# Fitting an antibody to a plasmid stabilization protein

An arginine sits amid a run of leucines on a plasmid stabilization protein from the Parcubacteria group, a charged side chain on a greasy, mostly helical surface. That surface is the site for our binder, an antibody Fv. None of these antibodies has been made or assayed, so every structure and binding effect here is a computed prediction.

Target sequence: MNVQYREKALAQLLKLSLTERKRILDKIDFFAEQEQPLDFAKRLTGHESYRFRIGNYRAIFDIEEGEIVVLLVVKREGAYRNL

Starting antibody: VH: DVQLQESGPSLVKPSQTLSLTCSVTGDSISSGFWSWIRKFPGNRLEYMGYVFHSGGADYNPSLKSRISITRDTSKNQYYLDLNSVTTEDTATYYCANNGFAYWGQGTLVTVSA VL: DIVLTQSPATLSVTPGNSVSLSCRASQSVSSMLHWYQQKSHESPRLLIKAVSYRASGIPSRFSGSGSGTDFTLSINSVETEDFGMYFCQQSYSLPLTFGGGTKLEIK

Folding the sequences together gives this model.
Amino acid sequence: MNVQYREKALAQLLKLSLTERKRILDKIDFFAEQEQPLDFAKRLTGHESYRFRIGNYRAIFDIEEGEIVVLLVVKREGAYRNL
Amino acid sequence: DVQLQESGPSLVKPSQTLSLTCSVTGDSISSGFWSWIRKFPGNRLEYMGYVFHSGGADYNPSLKSRISITRDTSKNQYYLDLNSVTTEDTATYYCANNGFAYWGQGTLVTVSA
Amino acid sequence: DIVLTQSPATLSVTPGNSVSLSCRASQSVSSMLHWYQQKSHESPRLLIKAVSYRASGIPSRFSGSGSGTDFTLSINSVETEDFGMYFCQQSYSLPLTFGGGTKLEIK
């Protein structure tokens, strides 16, 4: 499954250390390459979006035209403030 | 508007330490990453490393034994120290902000006896 | 280190025509691929961040595409001010690396 990043998610990734950034990017790519990527995700309660859990981070995403579209990349305490 | 300006010597002798300053206006170095990049003769760009807002730094492994990038948040400046230079360190040195949207004008440093 | 290979090394074009510049990574860089313009005696100028997002103030004739290992910078209707060097750069893995550049020159 292809992965796209919205500008806000990219800005959040660019603020992270290179080690944390690479870990998050690699995990998202790993999930997207699985036969059933959503098996690694949870749907947000009361929202159309999903999340991947990556250590202390959450990647909030939608499915658009068969692609994973990452909207936010935040620490778990901040994940709900941006929704 | 963010502005970065390199300052330091234009000529350094082999085996000495190259020391440069980047002065930043229009943004605080207390947040984000602040980088040094150099351009060799022949248009090859090399990323040298950065200092993170907490004071930690990460370096290009090829330079790790010789490089130090530090900061002074009270002066809104960050610094490059490159030890034991050779003529192969002759380059134009740039400072740049996180995301590389803003670059200094560059300073040519020549390493020559 | 991730090697970025840019092609062609030199591209000659008549103003008004369109061109595409290639950047190939030795391994996946995800979406962490950026494009810069550098004119003689100037600092690099960020054009495109993260494959396809134009930086502030960049004309819409510049666009980027690609994923993983293969990336393209497109310039529609080249203007005389566009001549100069173009570099790709990855921010996926340390050390950050740049491509060798493509020189865009007047035909």

Residues are numbered sequentially along each chain, not by an antibody numbering scheme. Each round makes one or more substitutions in the parent, the best design so far, and is judged against it.

Round 1. Heavy-chain Y50F, light-chain A50M and light-chain S93E alter residues that rest against the target's Leu18, Leu10 and Lys22, respectively. The trio is predicted to weaken binding, and the starting design stays the parent. No reliable pose emerges, so the cause is unclear, though a long methionine may be hard to fit where an alanine already reaches Leu10.

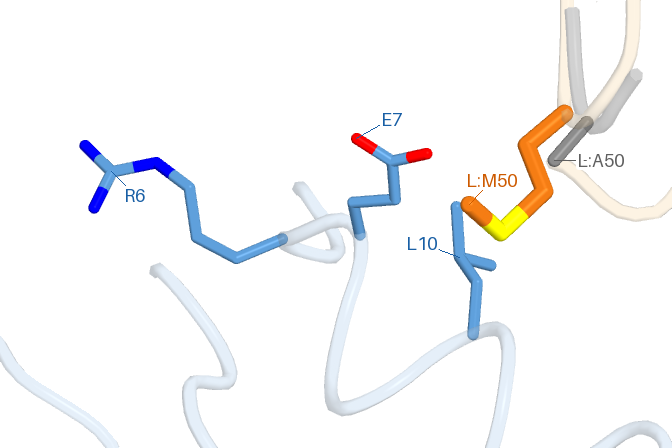
Light-chain A50M overlaid on the parent's pose near target Arg6, Glu7 and Leu10, with the old side chain gray, the new one orange and target residues blue. Only one of the repeated predictions is pictured each time, with dashes for its possible hydrogen bonds; a bond that most other predictions lack is treated as absent in the text.

Round 2. Light-chain S30D changes a serine that grazes the target's Tyr5, Leu25 and Asp29, while light-chain S91G changes one whose backbone hydrogen-bonds to target Arg21. The predicted effect is negative, and both are dropped. The pose is uncertain, but an aspartate could repel Asp29, and a glycine could loosen the loop that holds the arginine.

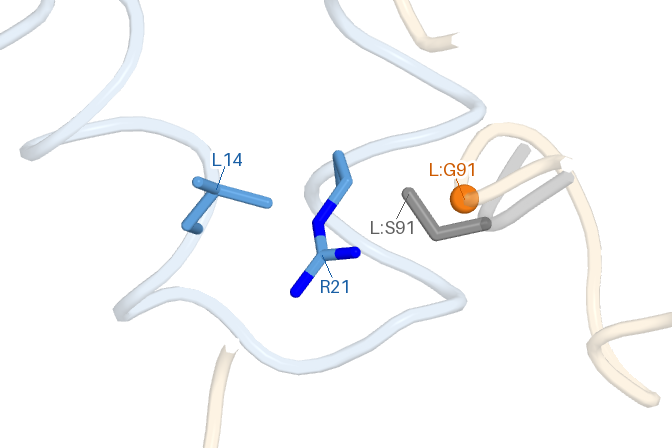
Light-chain S91G overlaid on the parent's pose, with target Leu14 and Arg21.

Round 3. Light-chain S52N swaps a CDR-L2 serine that has no lasting contact with the target. Predicted binding is essentially unchanged, and the serine stays. The asparagine finds no partner either, which probably explains the indifference.

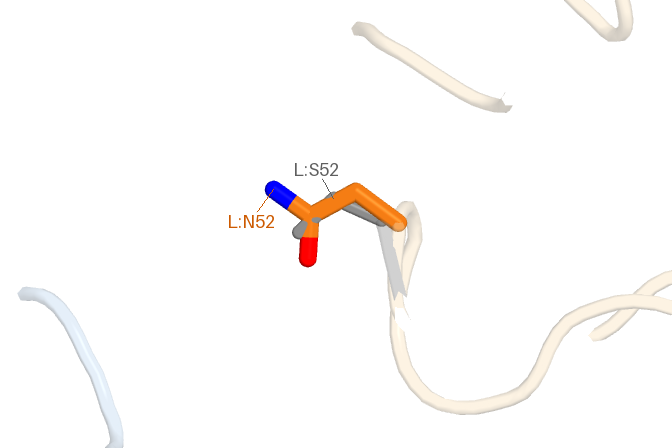
Light-chain S52N, with no target residue near enough to draw.

Round 4. Light-chain K49H replaces a framework lysine that forms a salt bridge with the target's Glu7. This variant is predicted to bind more weakly and is set aside. Its placement is unreliable, but histidine is shorter and mostly uncharged at neutral pH, so losing the salt bridge is the likely cost.

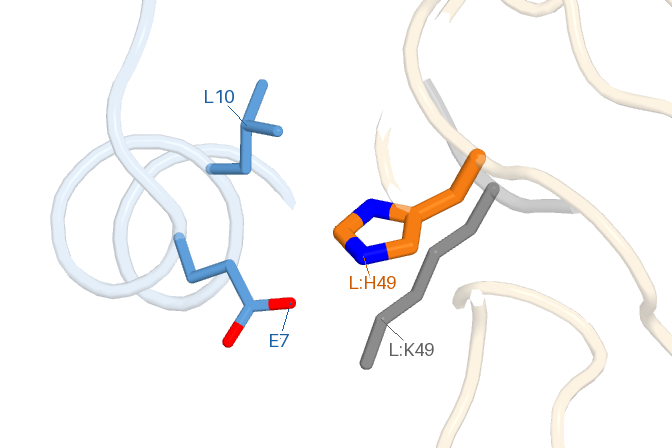
Light-chain K49H beside target Glu7 and Leu10.

Round 5. Heavy-chain G99N adds a side chain at a CDR-H3 position with no steady target contact, and light-chain L94H replaces a leucine lying against target Leu18. The pair is predicted to strengthen binding and gives us a new parent. Asn99 now packs against target Leu14 and His94 keeps the Leu18 contact, although heavy-chain Asn98 loses its hydrogen bond to the Leu14 backbone. The added packing may be what helps, but the two substitutions cannot be credited separately.

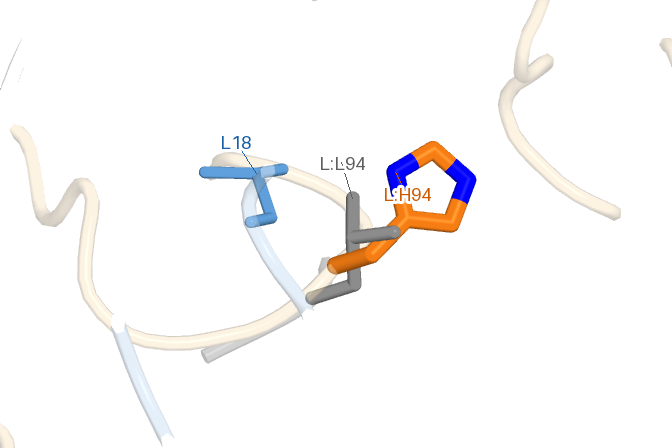
Light-chain L94H beside target Leu18.

Round 6. Heavy-chain Y50K, light-chain Y53D and light-chain Y92T replace three tyrosines. The first touches target Leu18, the second touches Leu10 and hydrogen-bonds to the Tyr5 backbone, and the third covers Lys22, Leu25 and Asp26, with a hydrogen bond to the last. The predicted effect is strongly negative, so the parent stands. There is no dependable pose, but trading three broad rings for charged or small side chains plausibly strips cover from the leucines.

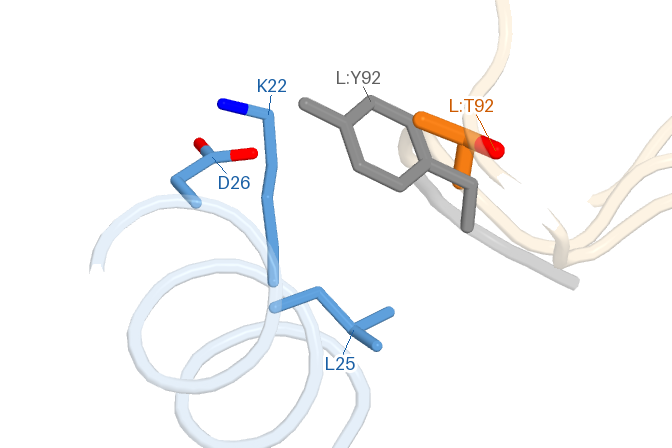
Light-chain Y92T overlaid on the parent's pose, with target Lys22, Leu25 and Asp26.

Round 7. Light-chain M32F puts a ring in place of a CDR-L1 methionine nestled against the target's Arg21 and Leu25. This single substitution is predicted to weaken binding sharply and is discarded. The model cannot settle on a pose. Both residues are hydrophobic, so shape is the likely issue: methionine can bend around its neighbors in ways a rigid ring cannot.

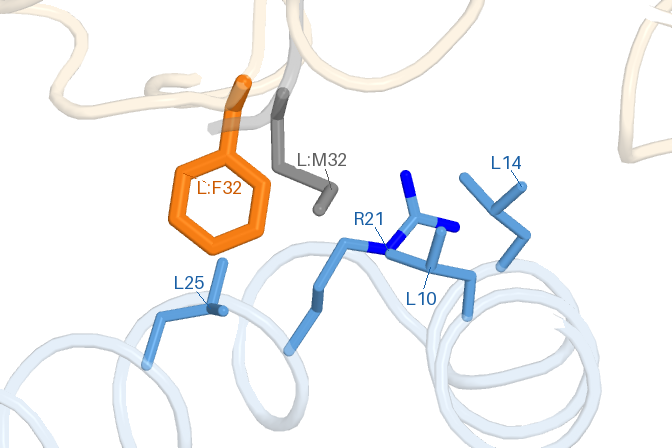
Light-chain M32F overlaid on the parent's pose, among target Leu10, Leu14, Arg21 and Leu25.

Round 8. Heavy-chain F52Y adds a hydroxyl to a ring that touches target Leu16 and Ser17. With it come light-chain S91G, at a serine now holding Arg21 through both backbone and side chain, and light-chain Y92W, at the tyrosine over Lys22, Leu25 and Asp26. The variant is predicted to bind much more weakly and goes no further. No pose is trustworthy, but the light-chain changes remove two hydroxyls that bonded to Arg21 and Asp26, which could account for the loss.

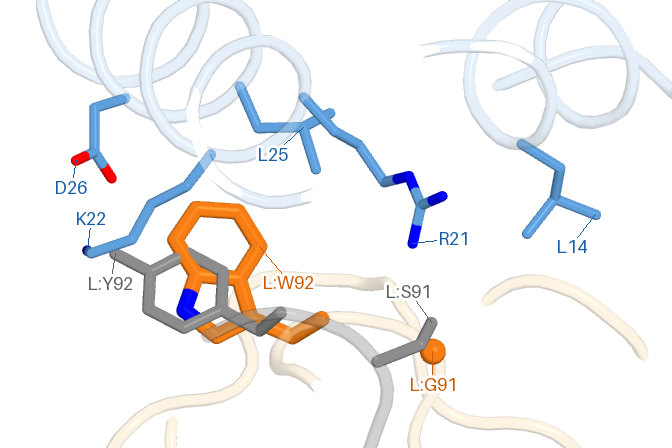
Light-chain Y92W and S91G with target Leu14, Arg21, Lys22, Leu25 and Asp26.

Round 9. Light-chain S31I places a branched hydrophobic side chain at a CDR-L1 position that has no stable contact with the target. The predicted effect is strongly positive, and this becomes the parent. Ile31 packs against target Tyr5, and neighboring Met32 now reaches Leu13 and Leu14 too, while light-chain Lys49 loses some packing on Glu7. The isoleucine probably buries hydrophobic surface that serine left unused and helps seat the loop.

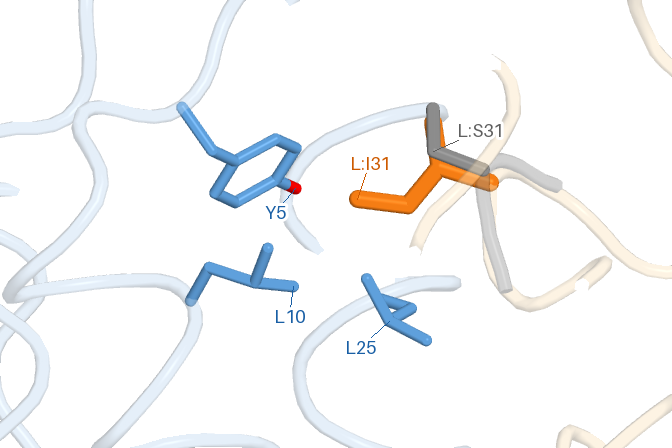
Light-chain S31I with target Tyr5, Leu10 and Leu25.

Round 10. Light-chain A50L and Y53A swap large and small at two residues touching target Leu10, one of which, Tyr53, also bonds to the Tyr5 backbone. Together they are predicted to weaken binding greatly, and neither is kept. With the pose unresolved, we can only infer that bulk at position 50 does not replace a ring at 53.

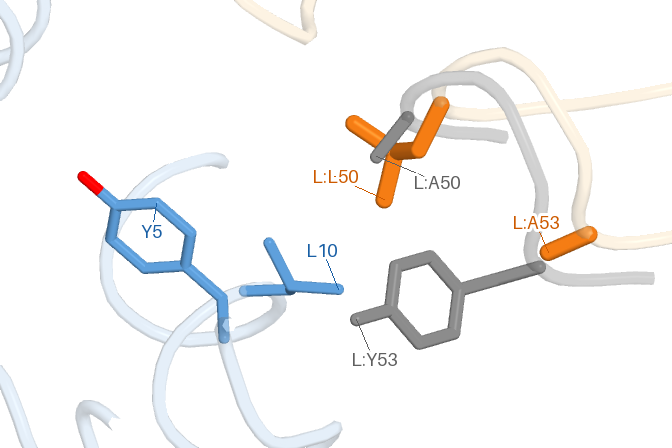
Light-chain A50L and Y53A near target Tyr5 and Leu10.

Round 11. Light-chain A50V, on its own, adds two methyl groups to the alanine touching target Leu10. It is predicted to bind more weakly, so alanine remains. Valine still meets Leu10, but heavy-chain Phe52 loses target Ser17 and heavy-chain Asn99 loses Leu14. Extra bulk here may nudge the whole antibody out of position.

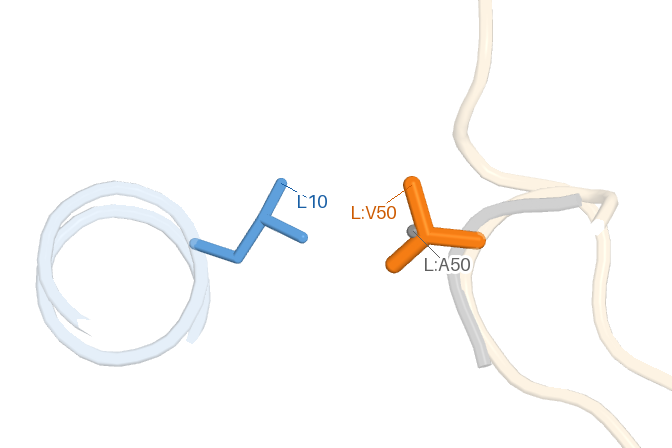
Light-chain A50V beside target Leu10.

Round 12. Light-chain Y53F removes the hydroxyl from the tyrosine that touches target Leu10 and bonds to the Tyr5 backbone. The predicted effect is about neutral, and the parent is retained. Phe53 packs against Glu7 and Leu10, while the hydrogen bond disappears, as does heavy-chain Asn99's contact with Leu14. The ring seems to matter more than its hydroxyl.

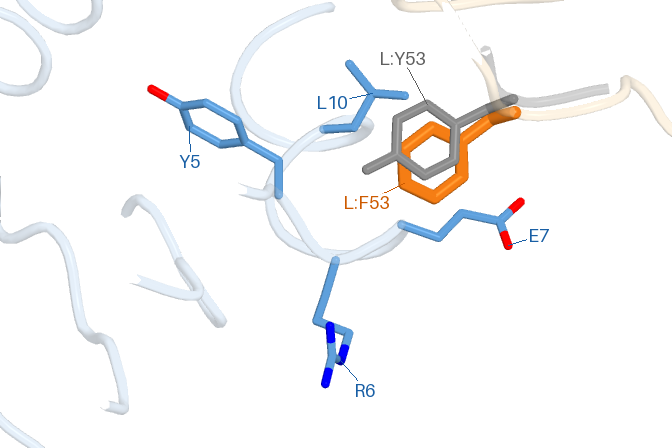
Light-chain Y53F with target Tyr5, Arg6, Glu7 and Leu10.

Round 13. Heavy-chain G32Q and F33V alter CDR-H1, where the glycine brushes target Lys15 and the phenylalanine skims Leu14, Lys15, Leu16 and Arg21. Light-chain A50I joins them at the Leu10 contact. The set is predicted to bind far more weakly and is dropped. No convincing pose results. Crowding at position 50 would fit round 11, but the heavy-chain changes may contribute too.

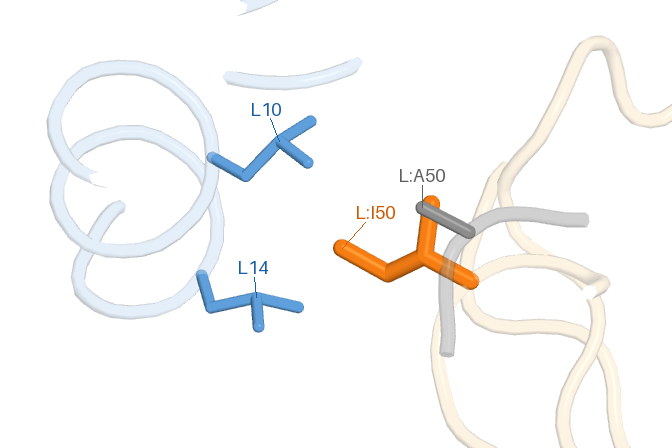
Light-chain A50I near target Leu10 and Leu14.

Round 14. Light-chain S30Q, I31L and M32H rewrite a stretch of CDR-L1. In the parent, Ser30 touches target Leu25 and hydrogen-bonds to Asp29, Ile31 meets Tyr5, and Met32 contacts Leu13, Leu14, Arg21 and Leu25. The predicted effect is heavily negative, leaving the parent in place. The pose is in doubt and the blame cannot be divided, though histidine, like phenylalanine before it, puts a stiff ring where a flexible chain fitted.

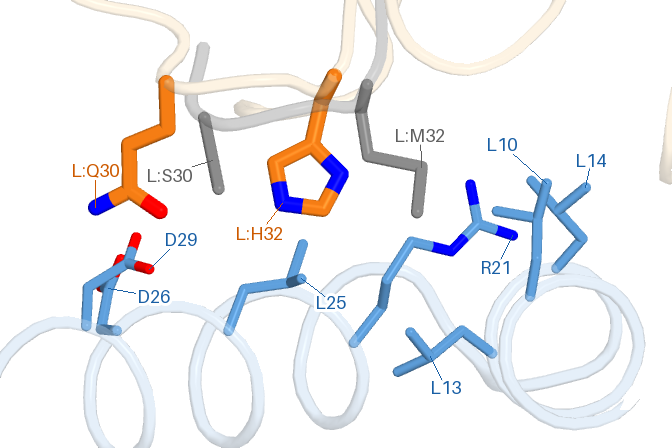
Light-chain M32H and S30Q overlaid on the parent's pose, with target Leu10, Leu13, Leu14, Arg21, Leu25, Asp26 and Asp29.

Round 15. Heavy-chain G56S changes a CDR-H2 glycine without steady target contact, light-chain Y53F revisits the tyrosine at target Tyr5 and Leu10, and light-chain L96I reshapes a leucine touching Leu18. The combination is predicted to bind more tightly, and all three carry forward. Ser56 still has no partner, Phe53 lies against Glu7 and Leu10, and Ile96 stays on Leu18. Since Y53F alone was about neutral, the gain presumably involves the other substitutions, but the contacts do not show how.

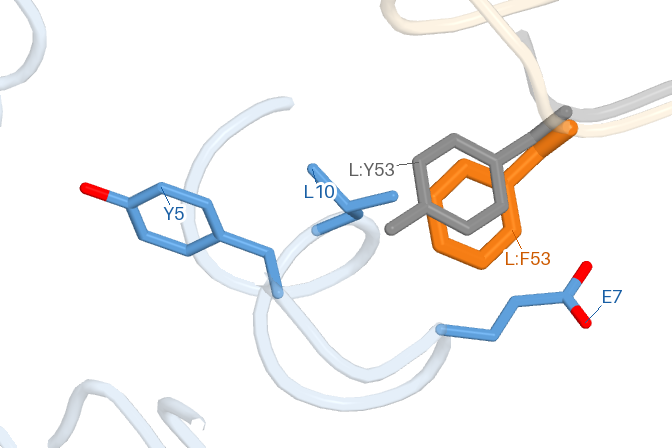
Light-chain Y53F with target Tyr5, Glu7 and Leu10.

Round 16. Heavy-chain F33E puts an acid in place of the ring skimming target Leu14, Lys15, Leu16 and Arg21. Heavy-chain A101K and light-chain V51T change residues with no regular target contact. These are predicted to weaken binding and are not adopted. Glu33 only brushes Ser17, and the other two still find no partner. Heavy-chain Phe52 loses Ser17, and Asn98 loses both Lys15 and the Leu14 backbone bond it had regained. The Phe33 ring may help support these neighbors.

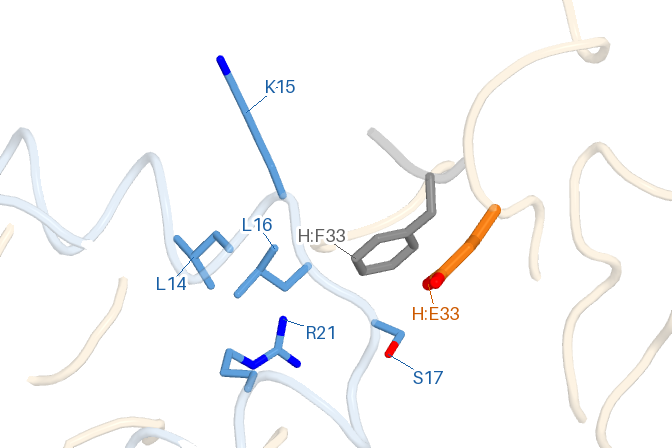
Heavy-chain F33E with target Leu14, Lys15, Leu16, Ser17 and Arg21.

Round 17. Light-chain H34F, A50I and F53W enlarge residues that respectively graze target Leu14, touch Leu10, and lie against Glu7 and Leu10. The predicted effect is negative, so the parent is kept. Phe34 now packs on Leu14, and Ile50 and Trp53 preserve their predecessors' contacts. Those contacts do not explain the loss, although every variant with a larger residue at light-chain position 50 has fared worse.

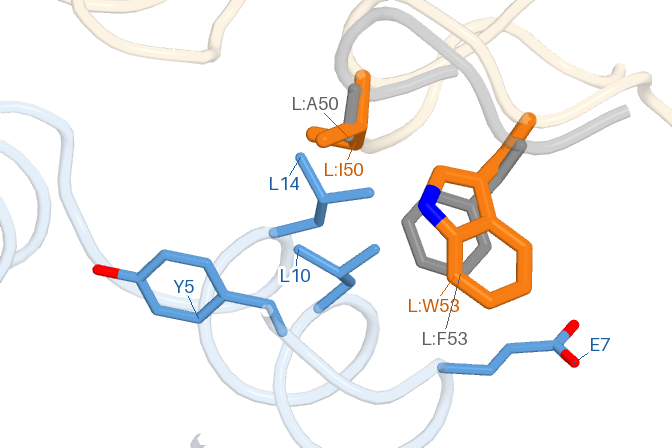
Light-chain F53W and A50I with target Tyr5, Glu7, Leu10 and Leu14.

The best design is the one from round 15, carrying heavy-chain G56S and G99N and light-chain S31I, Y53F, L94H and L96I. It is predicted to bind much more tightly than the start, with a confidently modelled interface.

Final antibody: VH: DVQLQESGPSLVKPSQTLSLTCSVTGDSISSGFWSWIRKFPGNRLEYMGYVFHSGSADYNPSLKSRISITRDTSKNQYYLDLNSVTTEDTATYYCANNNFAYWGQGTLVTVSA VL: DIVLTQSPATLSVTPGNSVSLSCRASQSVSIMLHWYQQKSHESPRLLIKAVSFRASGIPSRFSGSGSGTDFTLSINSVETEDFGMYFCQQSYSHPITFGGGTKLEIK

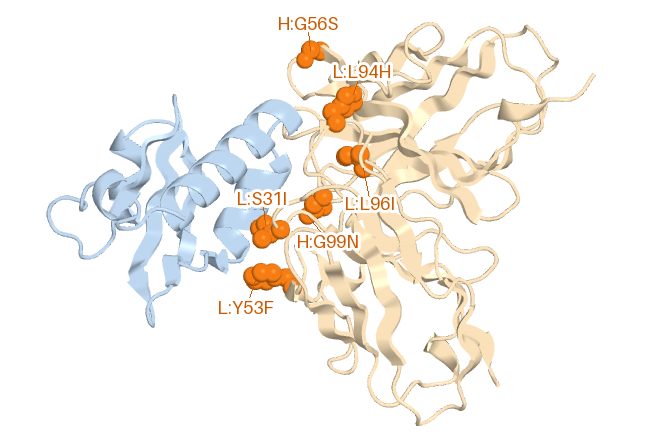
The whole final complex, with the target pale blue, the antibody pale orange and side chains that differ from the start as orange spheres.

So what does this target want? The predictions favor well-fitted hydrophobic cover, mostly from the light chain. That means isoleucine at 31 against target Tyr5, the clearest single gain, and flexible methionine at 32 among Leu13, Leu14, Arg21 and Leu25. Target Leu10 suits a small alanine at light-chain 50 and a phenylalanine or tyrosine at 53, while Leu18 is covered by light-chain His94 and Ile96.

Around that core, the models favor matched polar partners: light-chain Lys49 for target Glu7, Ser91 for Arg21, Tyr92 for Asp26 and Ser30 for Asp29. Heavy-chain Asn98 and Asn99 hold the target's Leu14 and Lys15 region, with Phe52 on Ser17.

The predictions argue against extra bulk at light-chain 50, a ring at light-chain 32 and giving up the lysine at light-chain 49. Less certainly, because those substitutions came in groups, they also discourage glycine at light-chain 91 and replacing interface aromatics with small or charged side chains.